Student: The target is a DUF2007 domain-containing protein from an Armatimonadota bacterium.

Target sequence: MDMRWYILGERERQRIGQFVAVAAAYDDMTATLVRDHLLQNGIDAAFPPVFTLYWSKPTRIWVHADDEAEALRLLEELRARWVSN

Starting antibody Fv, numbered sequentially along each chain: VH: DVQLQESGPSLVKPSQTLSLTCSVTGDSIKYEWWSWIRKFPGNRLEYMGFVGFKRLKLYNPSLKSRISITRDTSKNQYYLDLNSVTTEDTATYYCANGSLEYWGQGTLVTVSA VL: DIVLTQSPATLSVTPGNSVSLSCRASQSVDDDLHWYQQKSHESPRLLIKYATQRASGIPSRFSGSGSGTDFTLSINSVETEDFGMYFCQQSDLFLATFGGGTKLEIK

Predicted starting complex, target first:
Amino acid sequence: MDMRWYILGERERQRIGQFVAVAAAYDDMTATLVRDHLLQNGIDAAFPPVFTLYWSKPTRIWVHADDEAEALRLLEELRARWVSN
Amino acid sequence: DVQLQESGPSLVKPSQTLSLTCSVTGDSIKYEWWSWIRKFPGNRLEYMGFVGFKRLKLYNPSLKSRISITRDTSKNQYYLDLNSVTTEDTATYYCANGSLEYWGQGTLVTVSA
Amino acid sequence: DIVLTQSPATLSVTPGNSVSLSCRASQSVDDDLHWYQQKSHESPRLLIKYATQRASGIPSRFSGSGSGTDFTLSINSVETEDFGMYFCQQSDLFLATFGGGTKLEIK
């Protein structure tokens, strides 16, 4: 299956206030699936209020900084399942 | 359609807390992001911050720790509290959705002794 | 912090003529630049989103162009209902910022 999202490396994890970007997705459905995976596992996750996924740039998925480590762990788990399918 | 309506006092004394309510109809506030914006005399607009679900909120640093935005999903309302106001906080206050497409009518709040 | 600088501060125009309003960002905002109209005693009205896309119900005489740091709102054949304030706004991420505005007034 073609993977249309990725986990942000440490240098790519932009911080604004108490939020940190942890992943990026190239289309609407993929961004929603990644965000919902985090939400289903108890991590507050969001992407920007103005939705621009078809604009040529990936949308970043943001979590609260206190949740960064757990979010990254969950995303690694999701990536492993995504690749094997 | 989403409709937003601000309510609260029009006059607040310096050093007090300015408290406003935004009532939202036509959609639930539970899963969306909701903003406060103000317009000063002289037509300068300032984005104050937003509240989303749970801990997803962010405030303009210019307001430091004076600002709090909260919500009550059972009433479909969200709120602005601005502490320790001065006359420089006199402005028209607007609530709006996260994309800033739907705005309330605005409420003028005057801070005066 | 991204600063949006609008020029001119005031633009006087005779109805029927065309005008262009400028917004300059202190650093690139790509195409995350939006335009609002605000008439006296009204709430801001979204005109253009993402530099070039007209919002729902906005007349075709309004158009936007630009990317990066330099943006233009054009109004072809200004009508009397168009007079008022125009603001640009960027929403890079979560905290929006607004330009200082351009007042469009009758000449």

Tutor: All structures and binding changes here are computed predictions, not laboratory measurements.

Student: What does the first trial, heavy-chain Trp33Ser + Ser99Gly with light-chain Ala51Val, do?

Tutor: It is predicted to be deleterious. Neither this variant nor the start has a reliable pose, so contacts cannot say why. The start remains the working design.

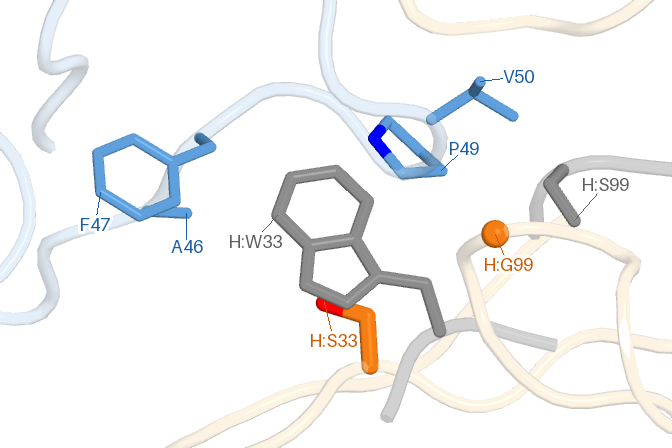
Heavy-chain Trp33Ser + Ser99Gly near target Phe47, Pro49 and Val50, with old side chains gray, new ones orange and target residues blue. Throughout, dashed lines are the polar contacts of just the one model drawn; some don't hold up in repeat predictions, and the text doesn't count them.

Student: How about heavy-chain Gly98Asp with light-chain Asp31Trp + Asp32Glu?

Tutor: Predicted affinity falls. These changes to CDR-H3 and CDR-L1 leave the binding mode unresolved, and they are dropped.

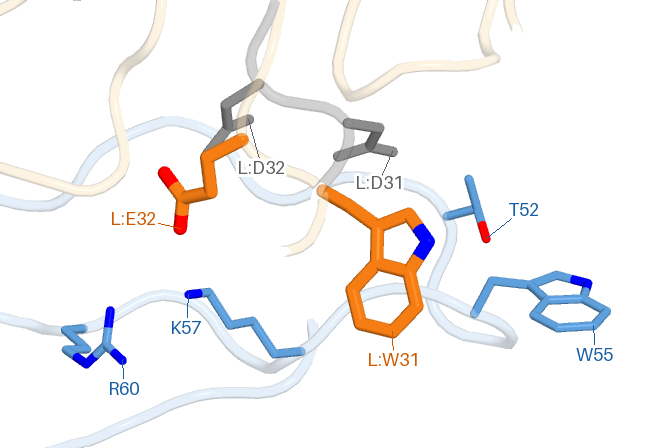
Light-chain Asp31Trp + Asp32Glu near target Thr52, Trp55, Lys57 and Arg60.

Student: And heavy-chain Trp33Tyr with light-chain Asp31Leu?

Tutor: The predicted effect is negative, again with no dependable pose to interpret. We stay with the start.

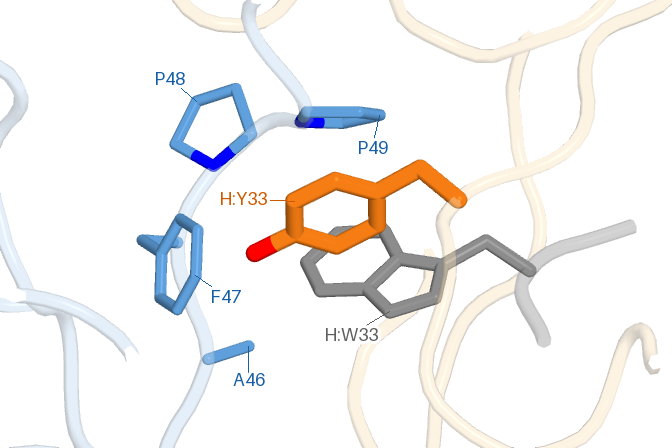
Heavy-chain Trp33Tyr near target Ala46, Phe47, Pro48 and Pro49.

Student: What happens with heavy-chain Trp33Ser + Phe50Trp + Leu56Asn?

Tutor: This is predicted to be advantageous, and a credible pose emerges. Heavy-chain Ser33 in CDR-H1 rests against target Pro49. In CDR-H2, Trp50 contacts target Phe19 and Pro49, while Asn56 touches Phe19 and hydrogen-bonds to target His64. An aromatic ring suits those nonpolar rings, though no single mutation can take the credit. This becomes the working design.

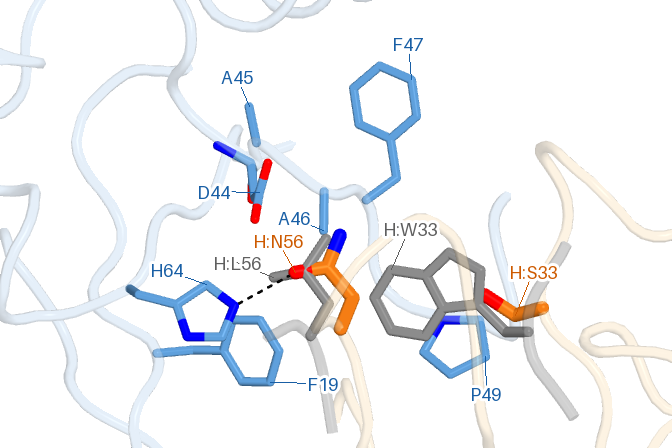
Heavy-chain Leu56Asn + Trp33Ser near target Phe19, Pro49 and His64.

Student: What of heavy-chain Ser99Pro with light-chain Tyr50Trp?

Tutor: Predicted affinity rises, and both are carried forward. Heavy-chain Ser99 in CDR-H3 grazed target Pro49 and Val50; proline also brushes Phe51. Light-chain Trp50 in CDR-L2 still lies against target Thr52 and Tyr54, but lacks tyrosine's hydrogen bonds to Thr52, and light-chain Asp30 leaves target Lys57. Those losses make the gain hard to explain from contacts; perhaps proline stiffens its loop, or the larger ring covers more surface.

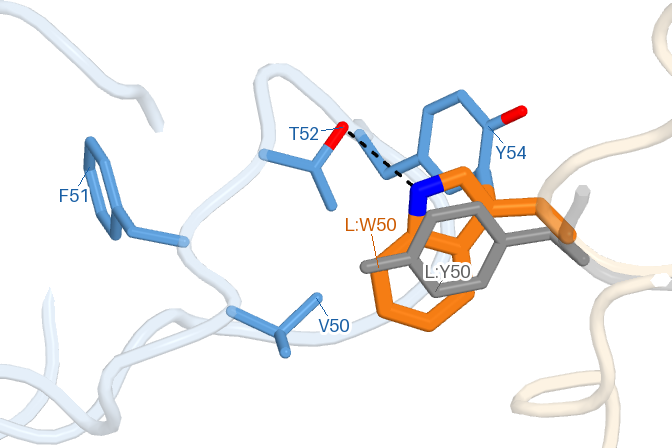
Light-chain Tyr50Trp near target Val50, Phe51, Thr52 and Tyr54.

Student: How does heavy-chain Gly52Val + Lys57Phe with light-chain Leu93Asn fare?

Tutor: It is predicted to be severely damaging, with no trustworthy pose. In the working design, which stands, heavy-chain Gly52 has no steady contact, the heavy-chain Lys57 backbone hydrogen-bonds to target Gln18, and light-chain Leu93 in CDR-L3 meets target Ile16. Making that leucine polar may cost a hydrophobic contact, but the mutations cannot be separated.

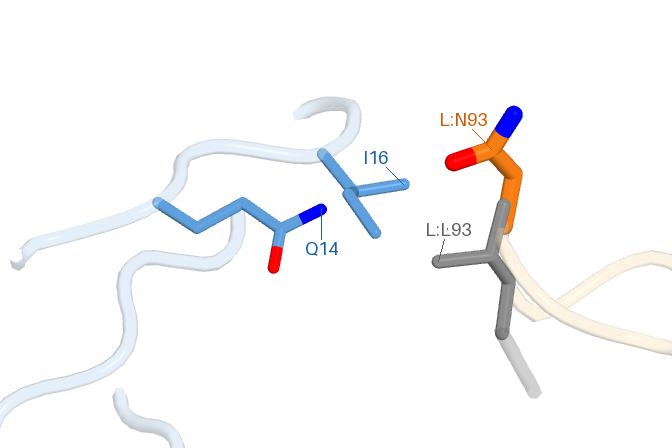
Light-chain Leu93Asn near target Gln14 and Ile16.

Student: What about reverting with heavy-chain Trp50Phe + Asn56Leu?

Tutor: Predicted affinity falls sharply and the pose becomes uncertain, so the reversion is rejected. It shrinks the ring on target Phe19 and Pro49 and removes the amide that hydrogen-bonds to target His64 and the Ala45 backbone. Either may matter in this background.

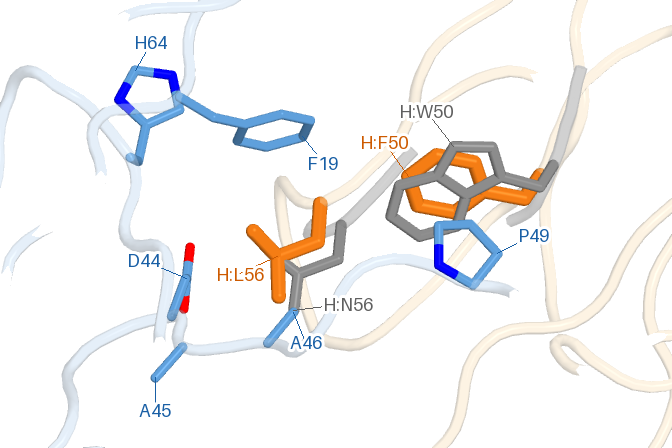
Heavy-chain Asn56Leu + Trp50Phe near target Phe19, Ala45, Pro49 and His64.

Student: And heavy-chain Ser33Ile + Lys57Met?

Tutor: The pair is predicted to be deleterious and is set aside. Heavy-chain Ile33 still meets target Pro49, and Met57 keeps the backbone hydrogen bond to target Gln18. However, light-chain Trp50 loses target Tyr54, possibly because the bulkier isoleucine shifts the fit.

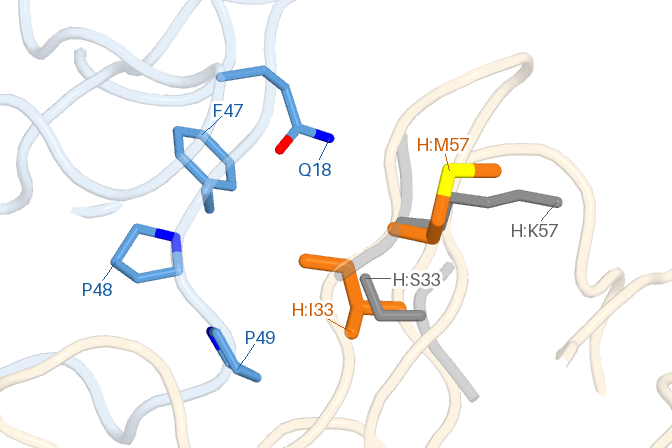
Heavy-chain Ser33Ile + Lys57Met near target Gln18 and Pro49.

Student: What comes of heavy-chain Phe53Tyr + Pro99Tyr?

Tutor: The predicted effect is negative, so neither is kept. Heavy-chain Tyr53 touches target Leu39 as phenylalanine did. Tyr99 presses on target Phe51 and Thr52 and hydrogen-bonds to the latter, where proline made only glancing contacts. Meanwhile heavy-chain Asn56 loses target Ala46 and its bond to the Ala45 backbone. New contacts in one loop may come at another's expense.

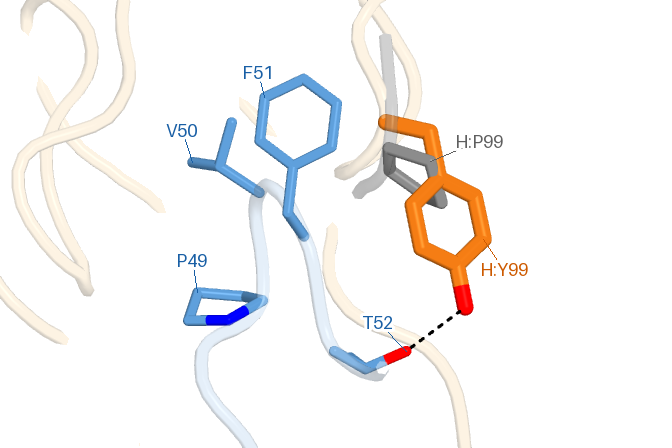
Heavy-chain Pro99Tyr near target Pro49, Val50, Phe51 and Thr52.

Student: What does heavy-chain Trp50Phe + Gly52Val + Asn56Leu give?

Tutor: Predicted affinity rises greatly, making this the working design. Heavy-chain Val52 reaches target Ala46, which glycine did not, and Phe50 retains target Phe19 and Pro49. Leu56 trades asparagine's hydrogen bonds for packing against target Phe19, Asp44, Val63 and His64. Heavy-chain Tyr31 gains target Leu39 and a backbone hydrogen bond to Arg35. Target Asp44 now meets heavy-chain Phe53 instead of Lys54 and Arg55, losing a salt bridge with that arginine.

Only Val52 distinguishes this from the seventh trial, so it makes the difference here, plausibly by filling a gap and reseating CDR-H2. It did not rescue the sixth trial, so its value seems to depend on the other residues.

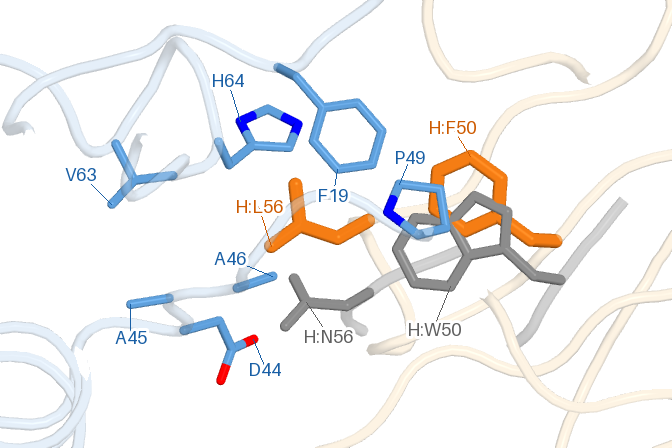
Heavy-chain Asn56Leu + Trp50Phe near target Phe19, Asp44, Pro49, Val63 and His64.

Student: How about heavy-chain Ser33Arg + Leu56Val + Gly98Lys?

Tutor: That is predicted to be very damaging, leaves no reliable pose, and is discarded. Heavy-chain Ser33 and Gly98 both sit by target Pro49, where long charged side chains may not fit. Valine may also be too short to span leucine's contacts.

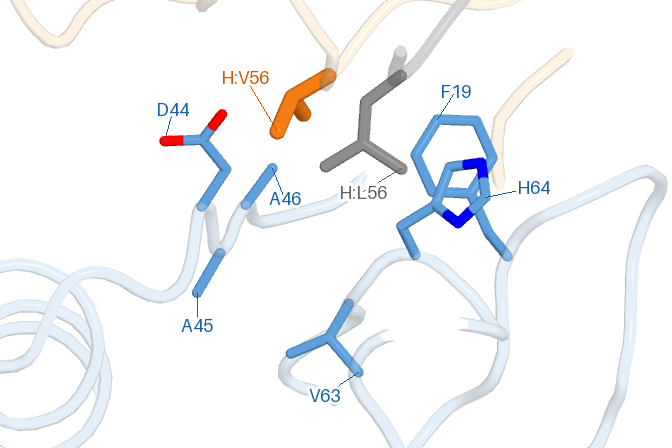
Heavy-chain Leu56Val near target Phe19, Asp44, Val63 and His64.

Student: And heavy-chain Lys57Phe with light-chain Ala51Val?

Tutor: It is predicted to be neutral, and the working design stays. Either side chain at heavy-chain 57 only skims target Phe19, and neither at light-chain 51 steadily contacts the target. Heavy-chain Val52 picks up Phe19 without evident benefit.

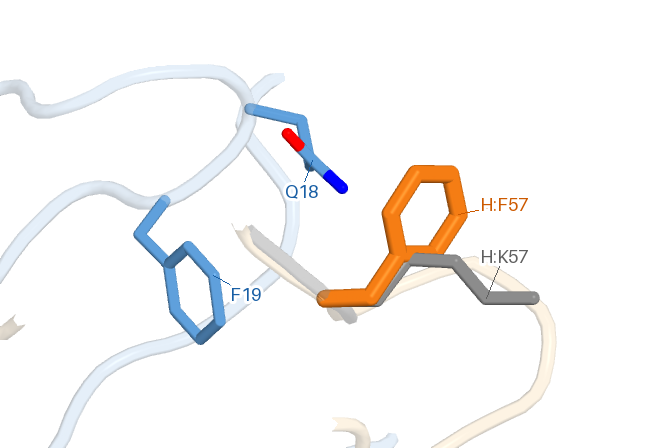
Heavy-chain Lys57Phe near target Gln18 and Phe19.

Student: What follows from heavy-chain Phe50Glu with light-chain Lys49Leu?

Tutor: The predicted effect is strongly negative, with no convincing pose, so both are dropped. Glutamate puts a charge where heavy-chain Phe50 lay against target Phe19 and Pro49, which is probably costly. But light-chain Lys49, a framework residue, lay along target Phe51, and its replacement could contribute.

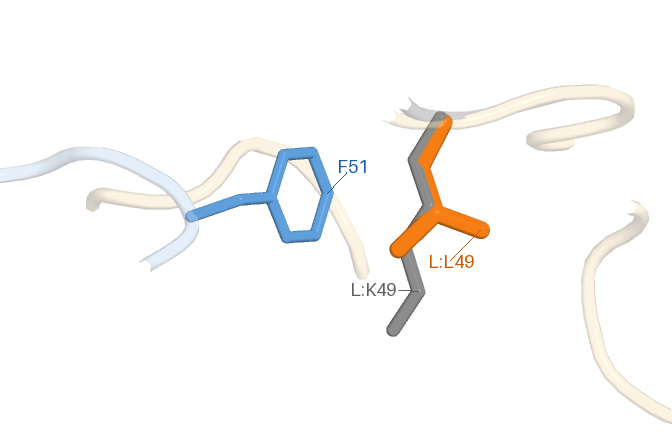
Light-chain Lys49Leu near target Phe51, with the variant laid onto the working design's pose.

Student: What about heavy-chain Phe53Ala + Gly98Lys + Pro99Ser?

Tutor: Predicted affinity falls steeply, the pose is again unresolved, and nothing is kept. Alanine lacks the ring that covered target Leu39, Asp44 and Ala45. Serine replaces a proline now nestled against target Val50 and Phe51, and lysine may crowd target Pro49. Any of these could be responsible.

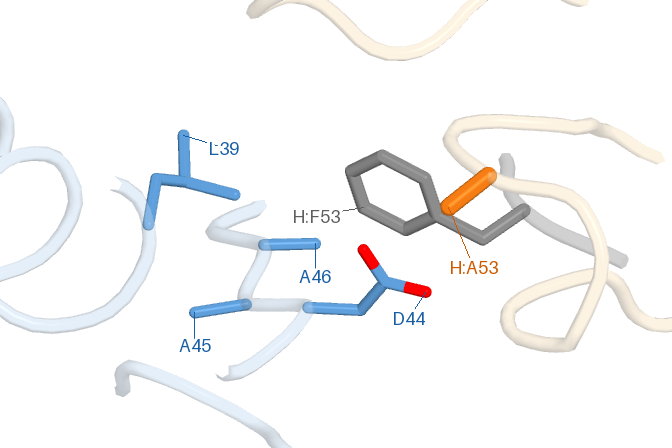
Heavy-chain Phe53Ala near target Leu39, Asp44, Ala45 and Ala46.

Student: And heavy-chain Ser33Ala + Lys57Phe?

Tutor: The pair is predicted to be tolerated, with no real gain, and is not adopted. Heavy-chain Ala33 meets target Pro49 as serine did, suggesting the hydroxyl is dispensable. Heavy-chain Phe57 again just brushes target Phe19, which heavy-chain Val52 also picks up.

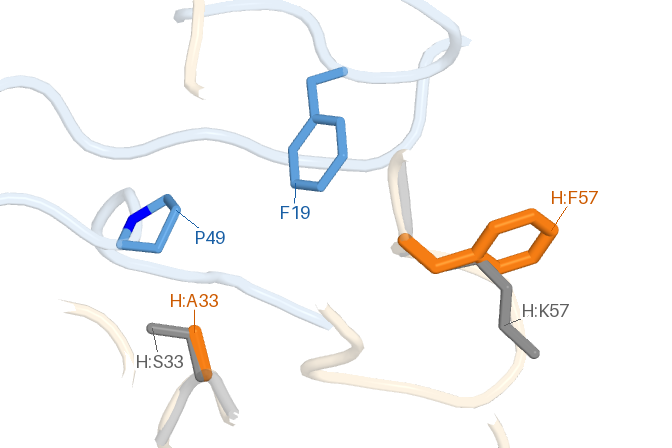
Heavy-chain Ser33Ala + Lys57Phe near target Phe19 and Pro49.

Student: Which design comes out best overall?

Tutor: The one from the tenth trial, carrying heavy-chain Trp33Ser + Gly52Val + Ser99Pro and light-chain Tyr50Trp. It is predicted to bind far better than the start, with a confidently modelled interface.

Final sequence: VH: DVQLQESGPSLVKPSQTLSLTCSVTGDSIKYESWSWIRKFPGNRLEYMGFVVFKRLKLYNPSLKSRISITRDTSKNQYYLDLNSVTTEDTATYYCANGPLEYWGQGTLVTVSA VL: DIVLTQSPATLSVTPGNSVSLSCRASQSVDDDLHWYQQKSHESPRLLIKWATQRASGIPSRFSGSGSGTDFTLSINSVETEDFGMYFCQQSDLFLATFGGGTKLEIK

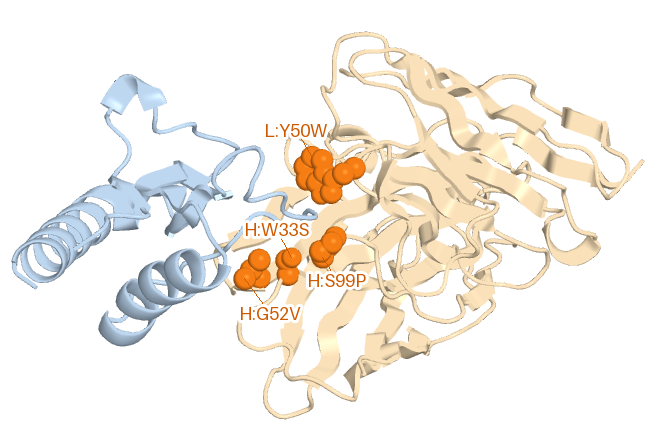
The final complex, with the target pale blue, the binder pale orange and side chains that differ from the start as orange spheres.

Student: So what does this target want from a binder?

Tutor: The predictions favor largely hydrophobic coverage of target Phe19 and the loop from Asp44 to Leu53. On the heavy chain, that means an aromatic at 50 against target Phe19 and Pro49, with Val52 on target Ala46 and Leu56 reaching target Val63 and His64. Heavy-chain Tyr31 and Phe53 cover target Leu39, and heavy-chain Arg55 adds a hydrogen bond to target His64 and a salt bridge to Asp67. Heavy-chain 33 is best kept small, as serine or alanine, while 57 appears permissive in the final design.

Target Phe51 is surrounded by heavy-chain Pro99 and Glu101 and light-chain His34, Leu46, Lys49 and Trp50. Light-chain Phe94 spans target Ile16, Phe19, Pro48, Pro49 and Trp62, although it was never varied.

With the caveat that these mutations came in groups, the predictions argue against bulk at heavy-chain 33, charge at heavy-chain 50 or 98, trimming heavy-chain Phe53 or Leu56, and restoring heavy-chain Phe50 and Leu56 without Val52.